# Side-chain substitutions in a minibinder for a DUF1844 protein

The target is a bacterial DUF1844 domain-containing protein. Its binding site spans a surface of helices and a neighbouring loop, and the binder is a 64-residue miniprotein that lays two helices across it. All structures and binding outcomes here are computed predictions, not measurements.

Target sequence: MPRSLDFATFVLSLATSAQVHLGAIPSPATEEIEKNLPLAGQTIDILGILQEKTKGNLSQQEERLLTSVLYDLRMMFVDAKE

Starting binder: MSKSERMKLKLRRFFRLMVRYVLIFFADDDDEDGGETEEERRRRMESYLSRVRKQYLVLLRLAA

The two are predicted to dock like this:
Amino acid sequence: MPRSLDFATFVLSLATSAQVHLGAIPSPATEEIEKNLPLAGQTIDILGILQEKTKGNLSQQEERLLTSVLYDLRMMFVDAKE
Amino acid sequence: MSKSERMKLKLRRFFRLMVRYVLIFFADDDDEDGGETEEERRRRMESYLSRVRKQYLVLLRLAA
């Protein structure tokens, strides 16, 4: 199992963290659902900054992943702001 | 539906989504450029899927 911190693994880690804050999965630390929309929004914004700062420097695979993750998380965030 | 059942549905949705992201990342692409063989690429994909499956199983036990 690779232990390297590549861009794909980094993006997936942030996606997981955003989903914890969205309340889609339990927090690994507390083992409970801990919705925190400000932190979810912040995590999603970080991914957006990464997308802008890496523009033109991503492989096609990396760009597809980041675009898909951002779209899904933003839709989840909108849905969570009831 | 019980809280446990609702949590299991959420976890199943999470698992399917994360698997989809791995599959999107490793989609067959003739422009791959990095010296990686197809076997090395397959093993990397399987490693990511194994990690996602492990995470899912741990969370599923917490929801039980």
């Amino acid at each position: 199992m690779p232990r390297s911190l590549d861009f794909a693994t980094f993006v997936l880690s942030l996606a997981t963290s955003a989903q914890v804050h969205l309340g889609a999965i339990p927090s690994p630390a507390t083992e409970e659902i801990e919705k925190n929309l400000p932190l979810a929004g912040q995590t999603i914004d970080i991914l957006g900054i990464l997308q802008e700062k890496t523009k033109g420097n991503l492989s096609q695979q990396e760009e597809r992943l980041l675009t898909s993750v951002l779209y899904d998380l933003r839709m989840m965030f909108v849905d969570a702001k009831e | 539906m019980s809280k446990s059942e609702r949590m299991k549905l959420k976890l199943r949705r999470f698992f399917r989504l994360m698997v989809r992201y791995v599959l999107i990342f490793f989609a067959d692409d003739d422009d791959e450029d990095g010296g990686e063989t197809e076997e090395e690429r397959r093993r990397r994909m399987e490693s990511y899927l194994s990690r996602v499956r492990k995470q899912y199983l741990v969370l599923l036990r917490l929801a039980a």

Each variant is built on and compared with the baseline, the best design so far. Substitutions always refer to the binder and are carried forward only where stated.

## The helical face and the neighbouring loop

The L11I+F25A variant is predicted to bind more weakly than the baseline. Binder Leu11 rests on target Ile25, while binder Phe25 covers target Ala8, Gln61, Glu62 and Leu65. The variant cannot be placed reliably on the target, so its contacts are unknown and neither substitution can be singled out.

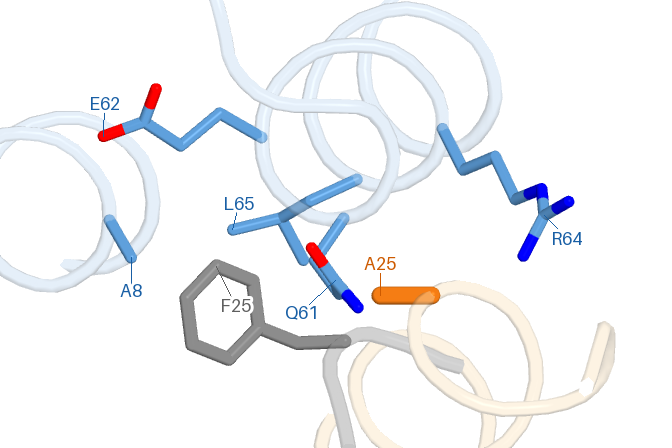
F25A beside target Ala8, Gln61 and Leu65, with the old side chain gray, the new one orange and target residues blue. Dashes in these pictures mark polar contacts in a single prediction; the text goes by what most predictions agree on, which may be fewer bonds.

Y21A+L62I leaves the modelled hold much looser. Binder Tyr21 lies against target Leu12, Leu65, Ser68 and Val69 and hydrogen-bonds to Asp72, whereas binder Leu62 meets target Glu31. No dependable arrangement emerges, but alanine lacks both the ring and the hydroxyl, making Y21A the likelier cause.

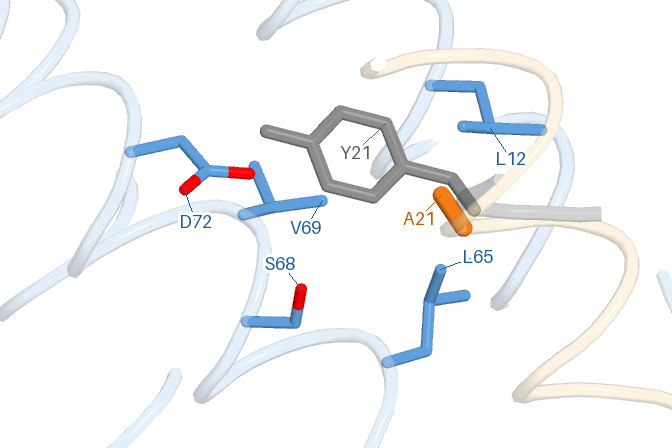
Y21A among target Leu12, Leu65, Ser68, Val69 and Asp72.

F14W+L17H+R51N is expected to bind less tightly. Binder Phe14 sits on target Thr16, Gln19 and Ile25, while binder Leu17 and Arg51 only graze the surface. Tryptophan may fit that patch less well, although the new geometry is too uncertain to tell.

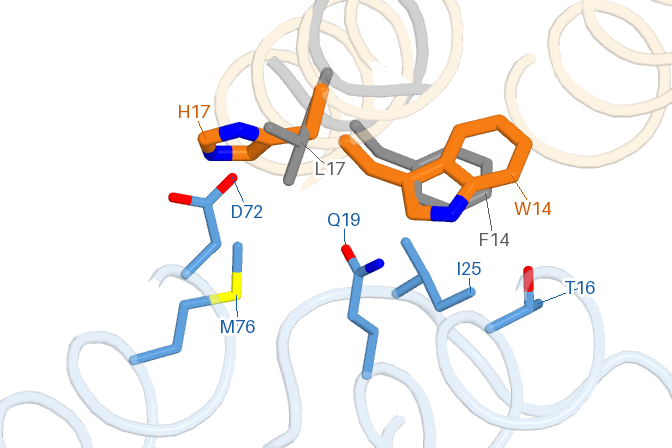
F14W and L17H near target Thr16, Gln19, Ile25, Asp72 and Met76.

A27G+S47D+Q55R is a predicted loss for binding. Binder Ala27 brushes target Gln61 and Arg64, binder Gln55 brushes target Thr16, and binder Ser47 makes no lasting contact. These light contacts do not explain the loss, and the variant's placement is unresolved.

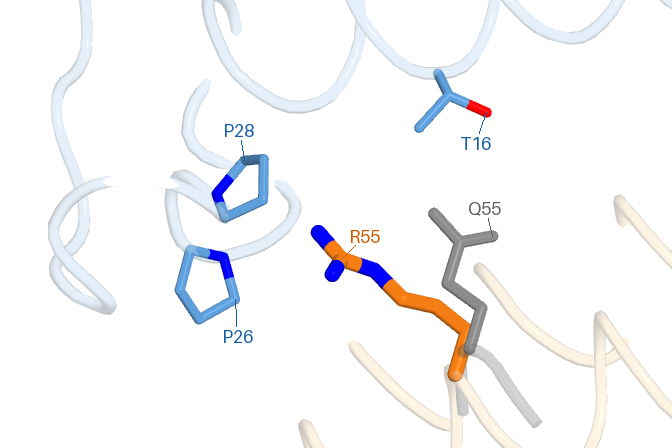
Q55R near target Thr16, Pro26 and Pro28.

The V22E+L62W variant is expected to show much weaker binding. Binder Val22 lies at the edge of target Leu12, and binder Leu62 against target Glu31. A charge beside a hydrophobic residue or a bulky ring against the loop could each be costly, but no reliable structure distinguishes them.

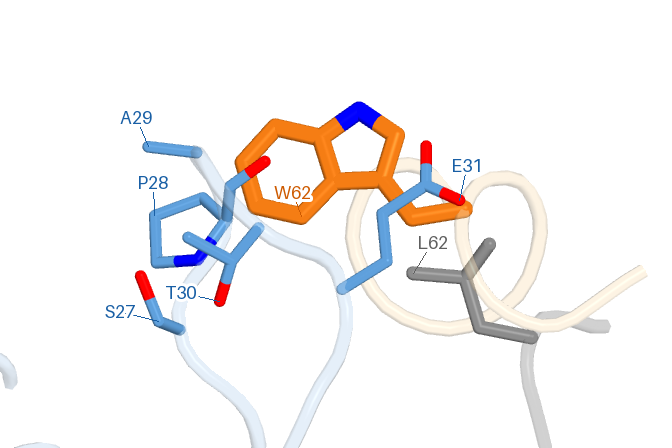
L62W beside target Ser27 through Glu31, with the variant laid onto the baseline's pose.

F14W+S47E+Q55V loosens the computed hold. It alters the ring lying on target Thr16, Gln19 and Ile25, along with two peripheral binder positions, and yields no trustworthy placement. F14W has now fared poorly with different partners, which casts suspicion on the larger ring.

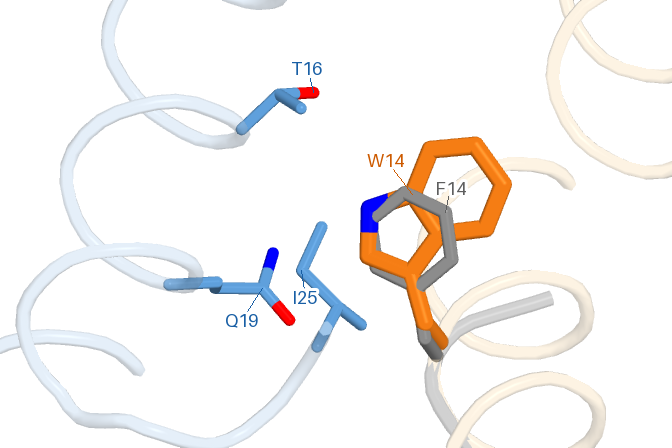
F14W against target Thr16, Gln19 and Ile25.

M7E+I24V is predicted to bind far less tightly. Binder Met7 touches target Pro26 and Ile33, and binder Ile24 leans on target Arg64, with a backbone hydrogen bond between them. The new contacts are uncertain, but glutamate plausibly suits the nonpolar loop patch poorly, and valine offers less packing surface.

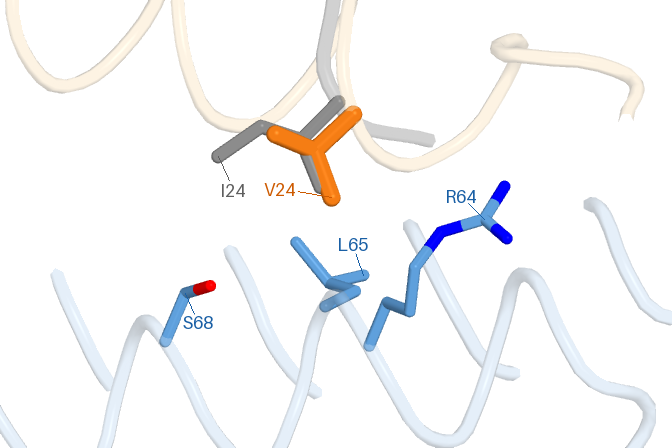
I24V near target Arg64, Leu65 and Ser68.

## The second helix and the end of the first

K54E+L62I is a large predicted gain and becomes the baseline. Binder Ile62 keeps leucine's contact with target Glu31 and adds Pro26, suggesting that its branching fits the loop better. Binder position 54 has no steady contact before or after, though its charge reversal may also contribute. The result supports blaming Y21A for the earlier loss involving L62I.

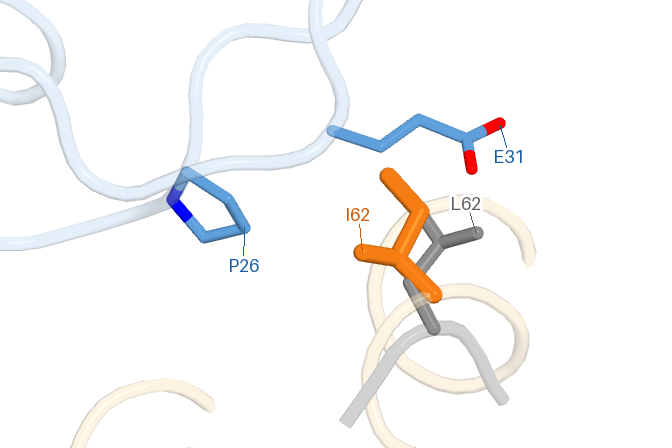
L62I beside target Pro26 and Glu31.

The F25A+R51M variant is expected to bind more strongly, and both substitutions are kept. Binder Arg51 sits close to the like charge of target Arg3; methionine removes that pairing and settles on target Thr9 and Leu12. Binder Ala25 gives up target Ala8 and Glu62, retains Gln61 and Leu65, and gains a backbone hydrogen bond to Arg64. Trading repulsion for nonpolar packing is a plausible benefit, but neighbouring contacts also rearrange, so the credit belongs to the pair.

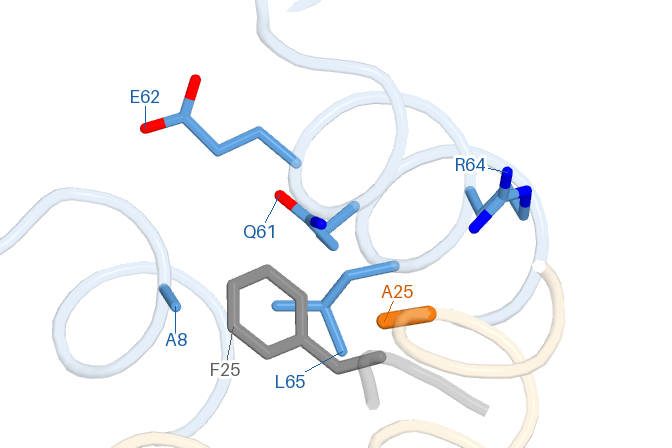
F25A near target Ala8, Gln61, Glu62, Arg64 and Leu65.

M18I+Y21H leaves the predicted hold much looser. Binder Met18 contacts target Leu12 and Ala15, and binder Tyr21 engages target Ser68, Val69 and Asp72. The variant has no reliable placement; its shorter side chains may fill this central region poorly.

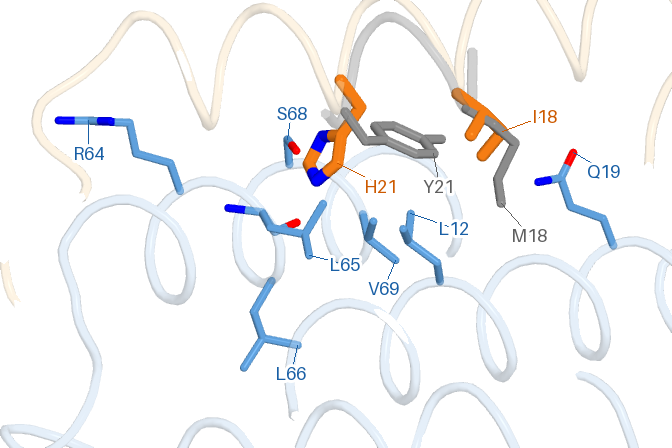
Y21H and M18I near target Leu12, Leu65, Ser68 and Val69, with the variant laid onto the baseline's pose.

A25Q+I62Q is modelled to bind far less tightly. Binder Gln25 touches target Ala8 in place of Gln61 and Leu65, and the backbone bond to target Arg64 disappears. Binder Gln62 keeps target Glu31 but loses Pro26. Polar amides seem to be poor replacements for compact nonpolar groups at one or both positions.

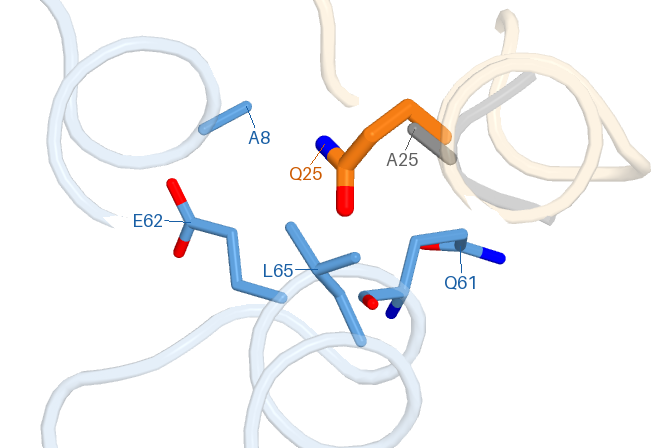
A25Q near target Ala8, Gln61, Glu62 and Leu65, with the old binder laid onto the new pose.

## The binder's connecting loop and aromatic contacts

L11I+F26N+D29L is a computed gain, and all three substitutions enter the baseline. Binder Leu29 lies along target Gln60, Gln61 and Arg64, where aspartate makes no lasting contact. Binder position 11 shifts from target Ile25 to Pro26, and binder Asn26 gives up phenylalanine's contact with target Gln61. Long polar side chains have carbon stems that leucine can cover, which may explain the gain, although D29L is not tested alone.

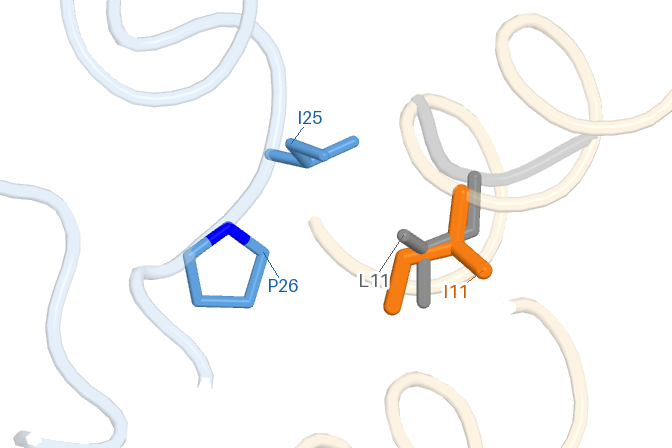
L11I beside target Ile25 and Pro26.

The F14I+L17V variant is predicted to show much weaker binding. It removes the binder's ring from target Thr16, Gln19 and Ile25 and shortens the lightly engaged binder Leu17. With no dependable structure, two explanations remain open: lost aromatic packing, and the lower helix propensity of two β-branched residues.

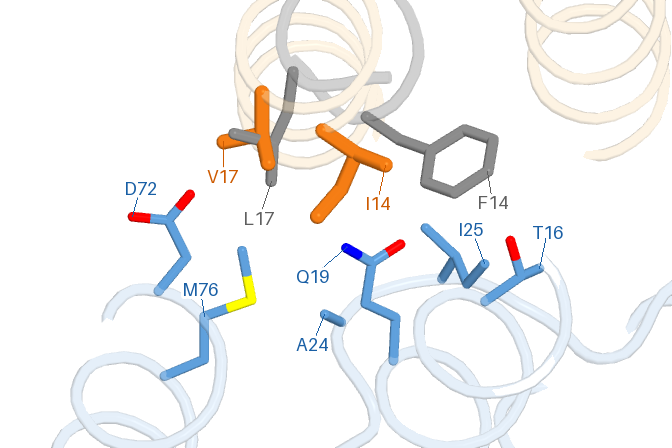
F14I and L17V near target Thr16, Gln19, Ile25, Asp72 and Met76.

F14W+Y21H+S50E loosens the modelled hold. Binder Trp14 keeps phenylalanine's partners, and binder position 50 stays out of contact. Binder His21 hydrogen-bonds to target Ser68 and Asp72 but no longer reaches Leu12 or Leu65, while binder Ile24 loses target Arg64 and Leu65. The added hydrogen bonding apparently does not repay the lost packing.

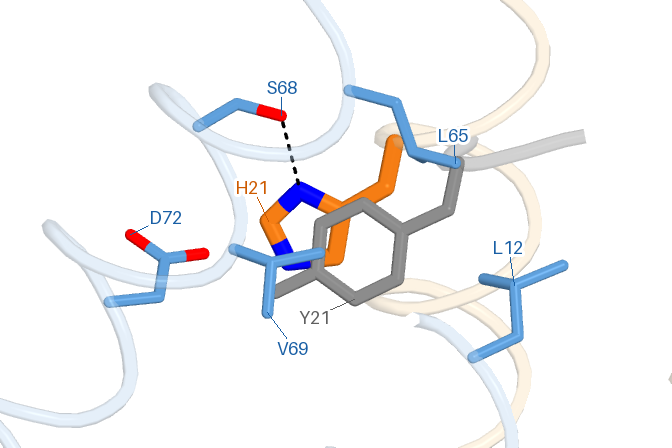
Y21H among target Leu12, Leu65, Ser68, Val69 and Asp72.

F14H+L17N+R44Y is expected to bind far less tightly. Of the binder residues replaced, only Phe14 is firmly engaged; Leu17 is peripheral, and Arg44 merely skims target Asp6. The new arrangement is unresolved, but a smaller, more polar ring may cover target Ile25 poorly.

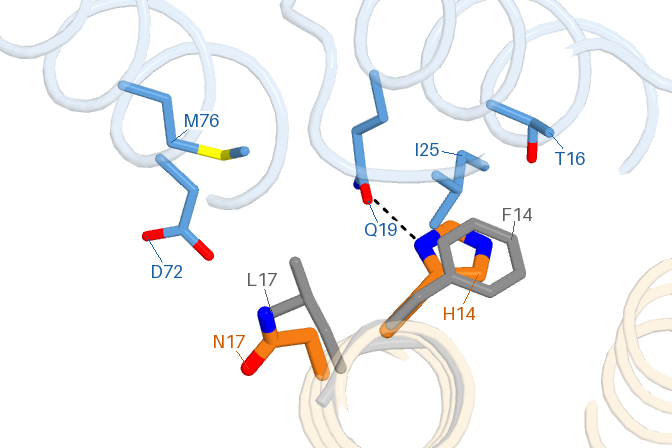
F14H and L17N near target Thr16, Gln19, Ile25, Asp72 and Met76.

## Around target Gln61 and Arg64

L29F+S47T+Y48S is a predicted loss. Binder Phe29 retains target Gln61 but not Gln60 or Arg64. Binder Tyr48 hydrogen-bonds to target Asp6 and covers Ala8 and Thr9, all of which serine forfeits, while binder position 47 remains uninvolved. Either depleted patch could account for the result.

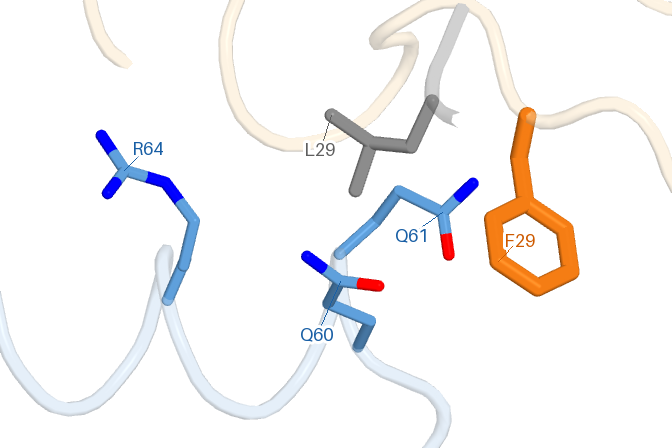
L29F beside target Gln60, Gln61 and Arg64.

The I24R+Q55M variant is computed to bind much more weakly. Binder Arg24 loses isoleucine's packing against target Arg64 and Leu65, and binder Met55 touches target Thr16 without glutamine's hydrogen bond. The binder also shifts, losing contacts from its connecting loop. Repulsion between the new arginine and target Arg64 is a reasonable suspect.

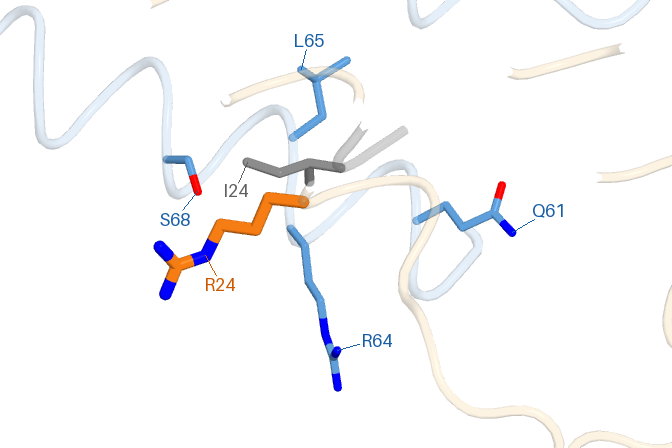
I24R near target Gln61, Arg64, Leu65 and Ser68.

I11V+A25Y+L29D leaves the expected hold looser. Binder Val11 scarcely reaches target Pro26, on which isoleucine rests. Binder Tyr25 spreads over target Ala8, Gln61, Glu62 and Leu65, and binder Asp29 trades leucine's packing for a salt bridge to target Arg64. These additions appear not to offset the losses, which include the backbone bond from binder Ala27 to target Gln61.

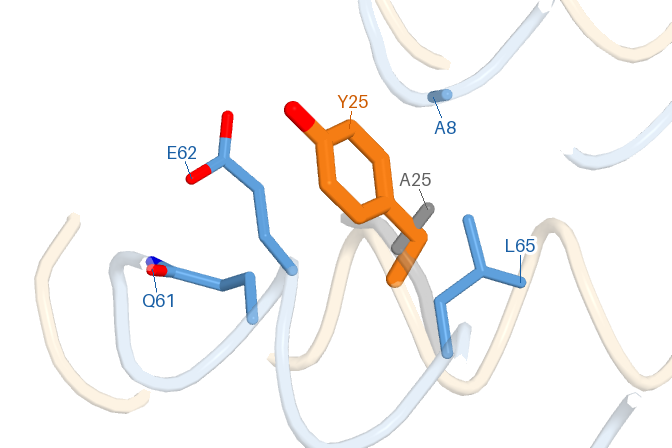
A25Y against target Ala8, Gln61, Glu62 and Leu65.

A25Y+L29D+E54R is predicted to bind less tightly. Binder Tyr25 and Asp29 make the same exchanges as in the preceding variant, and binder Arg54 loses glutamate's faint contact with target Arg3. Because binder Ile11 is intact here, the shared A25Y+L29D pair is the likely liability, though its members cannot be separated.

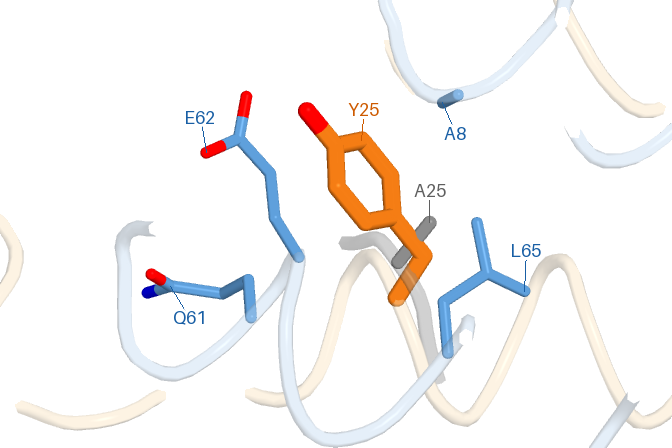
A25Y with target Ala8, Gln61, Glu62 and Leu65 alongside.

## What the target wants from a binder

The best design carries L11I+F25A+F26N+D29L+R51M+K54E+L62I. Its interface is confidently modelled, and its predicted binding is far stronger than that of the starting binder.

Final binder: MSKSERMKLKIRRFFRLMVRYVLIANADLDDEDGGETEEERRRRMESYLSMVREQYLVLLRIAA

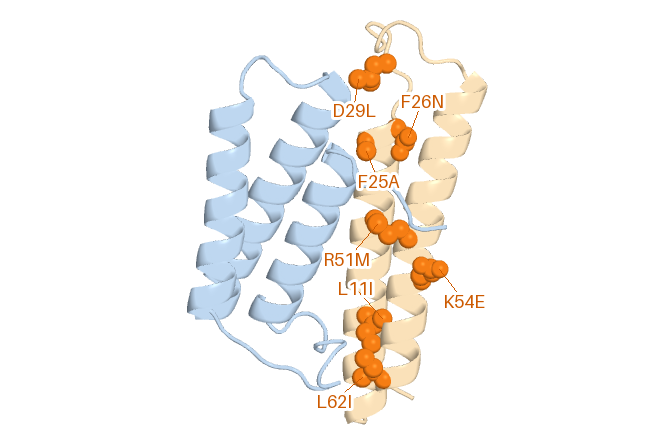
The final complex, with the target pale blue, the binder pale orange and the side chains that differ from the start as orange spheres.

On the binder's first helix, the predictions favor phenylalanine at 14 for target Thr16, Gln19 and Ile25, methionine at 18 for target Leu12, and tyrosine at 21 to cover the hydrophobic centre while bonding to target Asp72. The target loop around Ile25 and Pro26 is best met by nonpolar side chains, here binder Met7, Ile11, Leu59 and Ile62.

Along the target helix bearing Gln61 and Arg64, the favored binder combination is Ile24, a small Ala25 and Leu29, with a backbone hydrogen bond from Ala27. On the binder's second helix, Tyr48 and Gln55 supply hydrogen bonds to target Asp6 and Thr16 respectively, and uncharged binder Met51 fits beside target Arg3, Thr9 and Leu12.

The predictions argue against replacing the binder's aromatic residues at 14, 21 and 48, putting arginine near the target's arginines, or trading nonpolar packing for polar contacts. Since every variant combines substitutions, these preferences are better supported as combinations than as rules for single positions.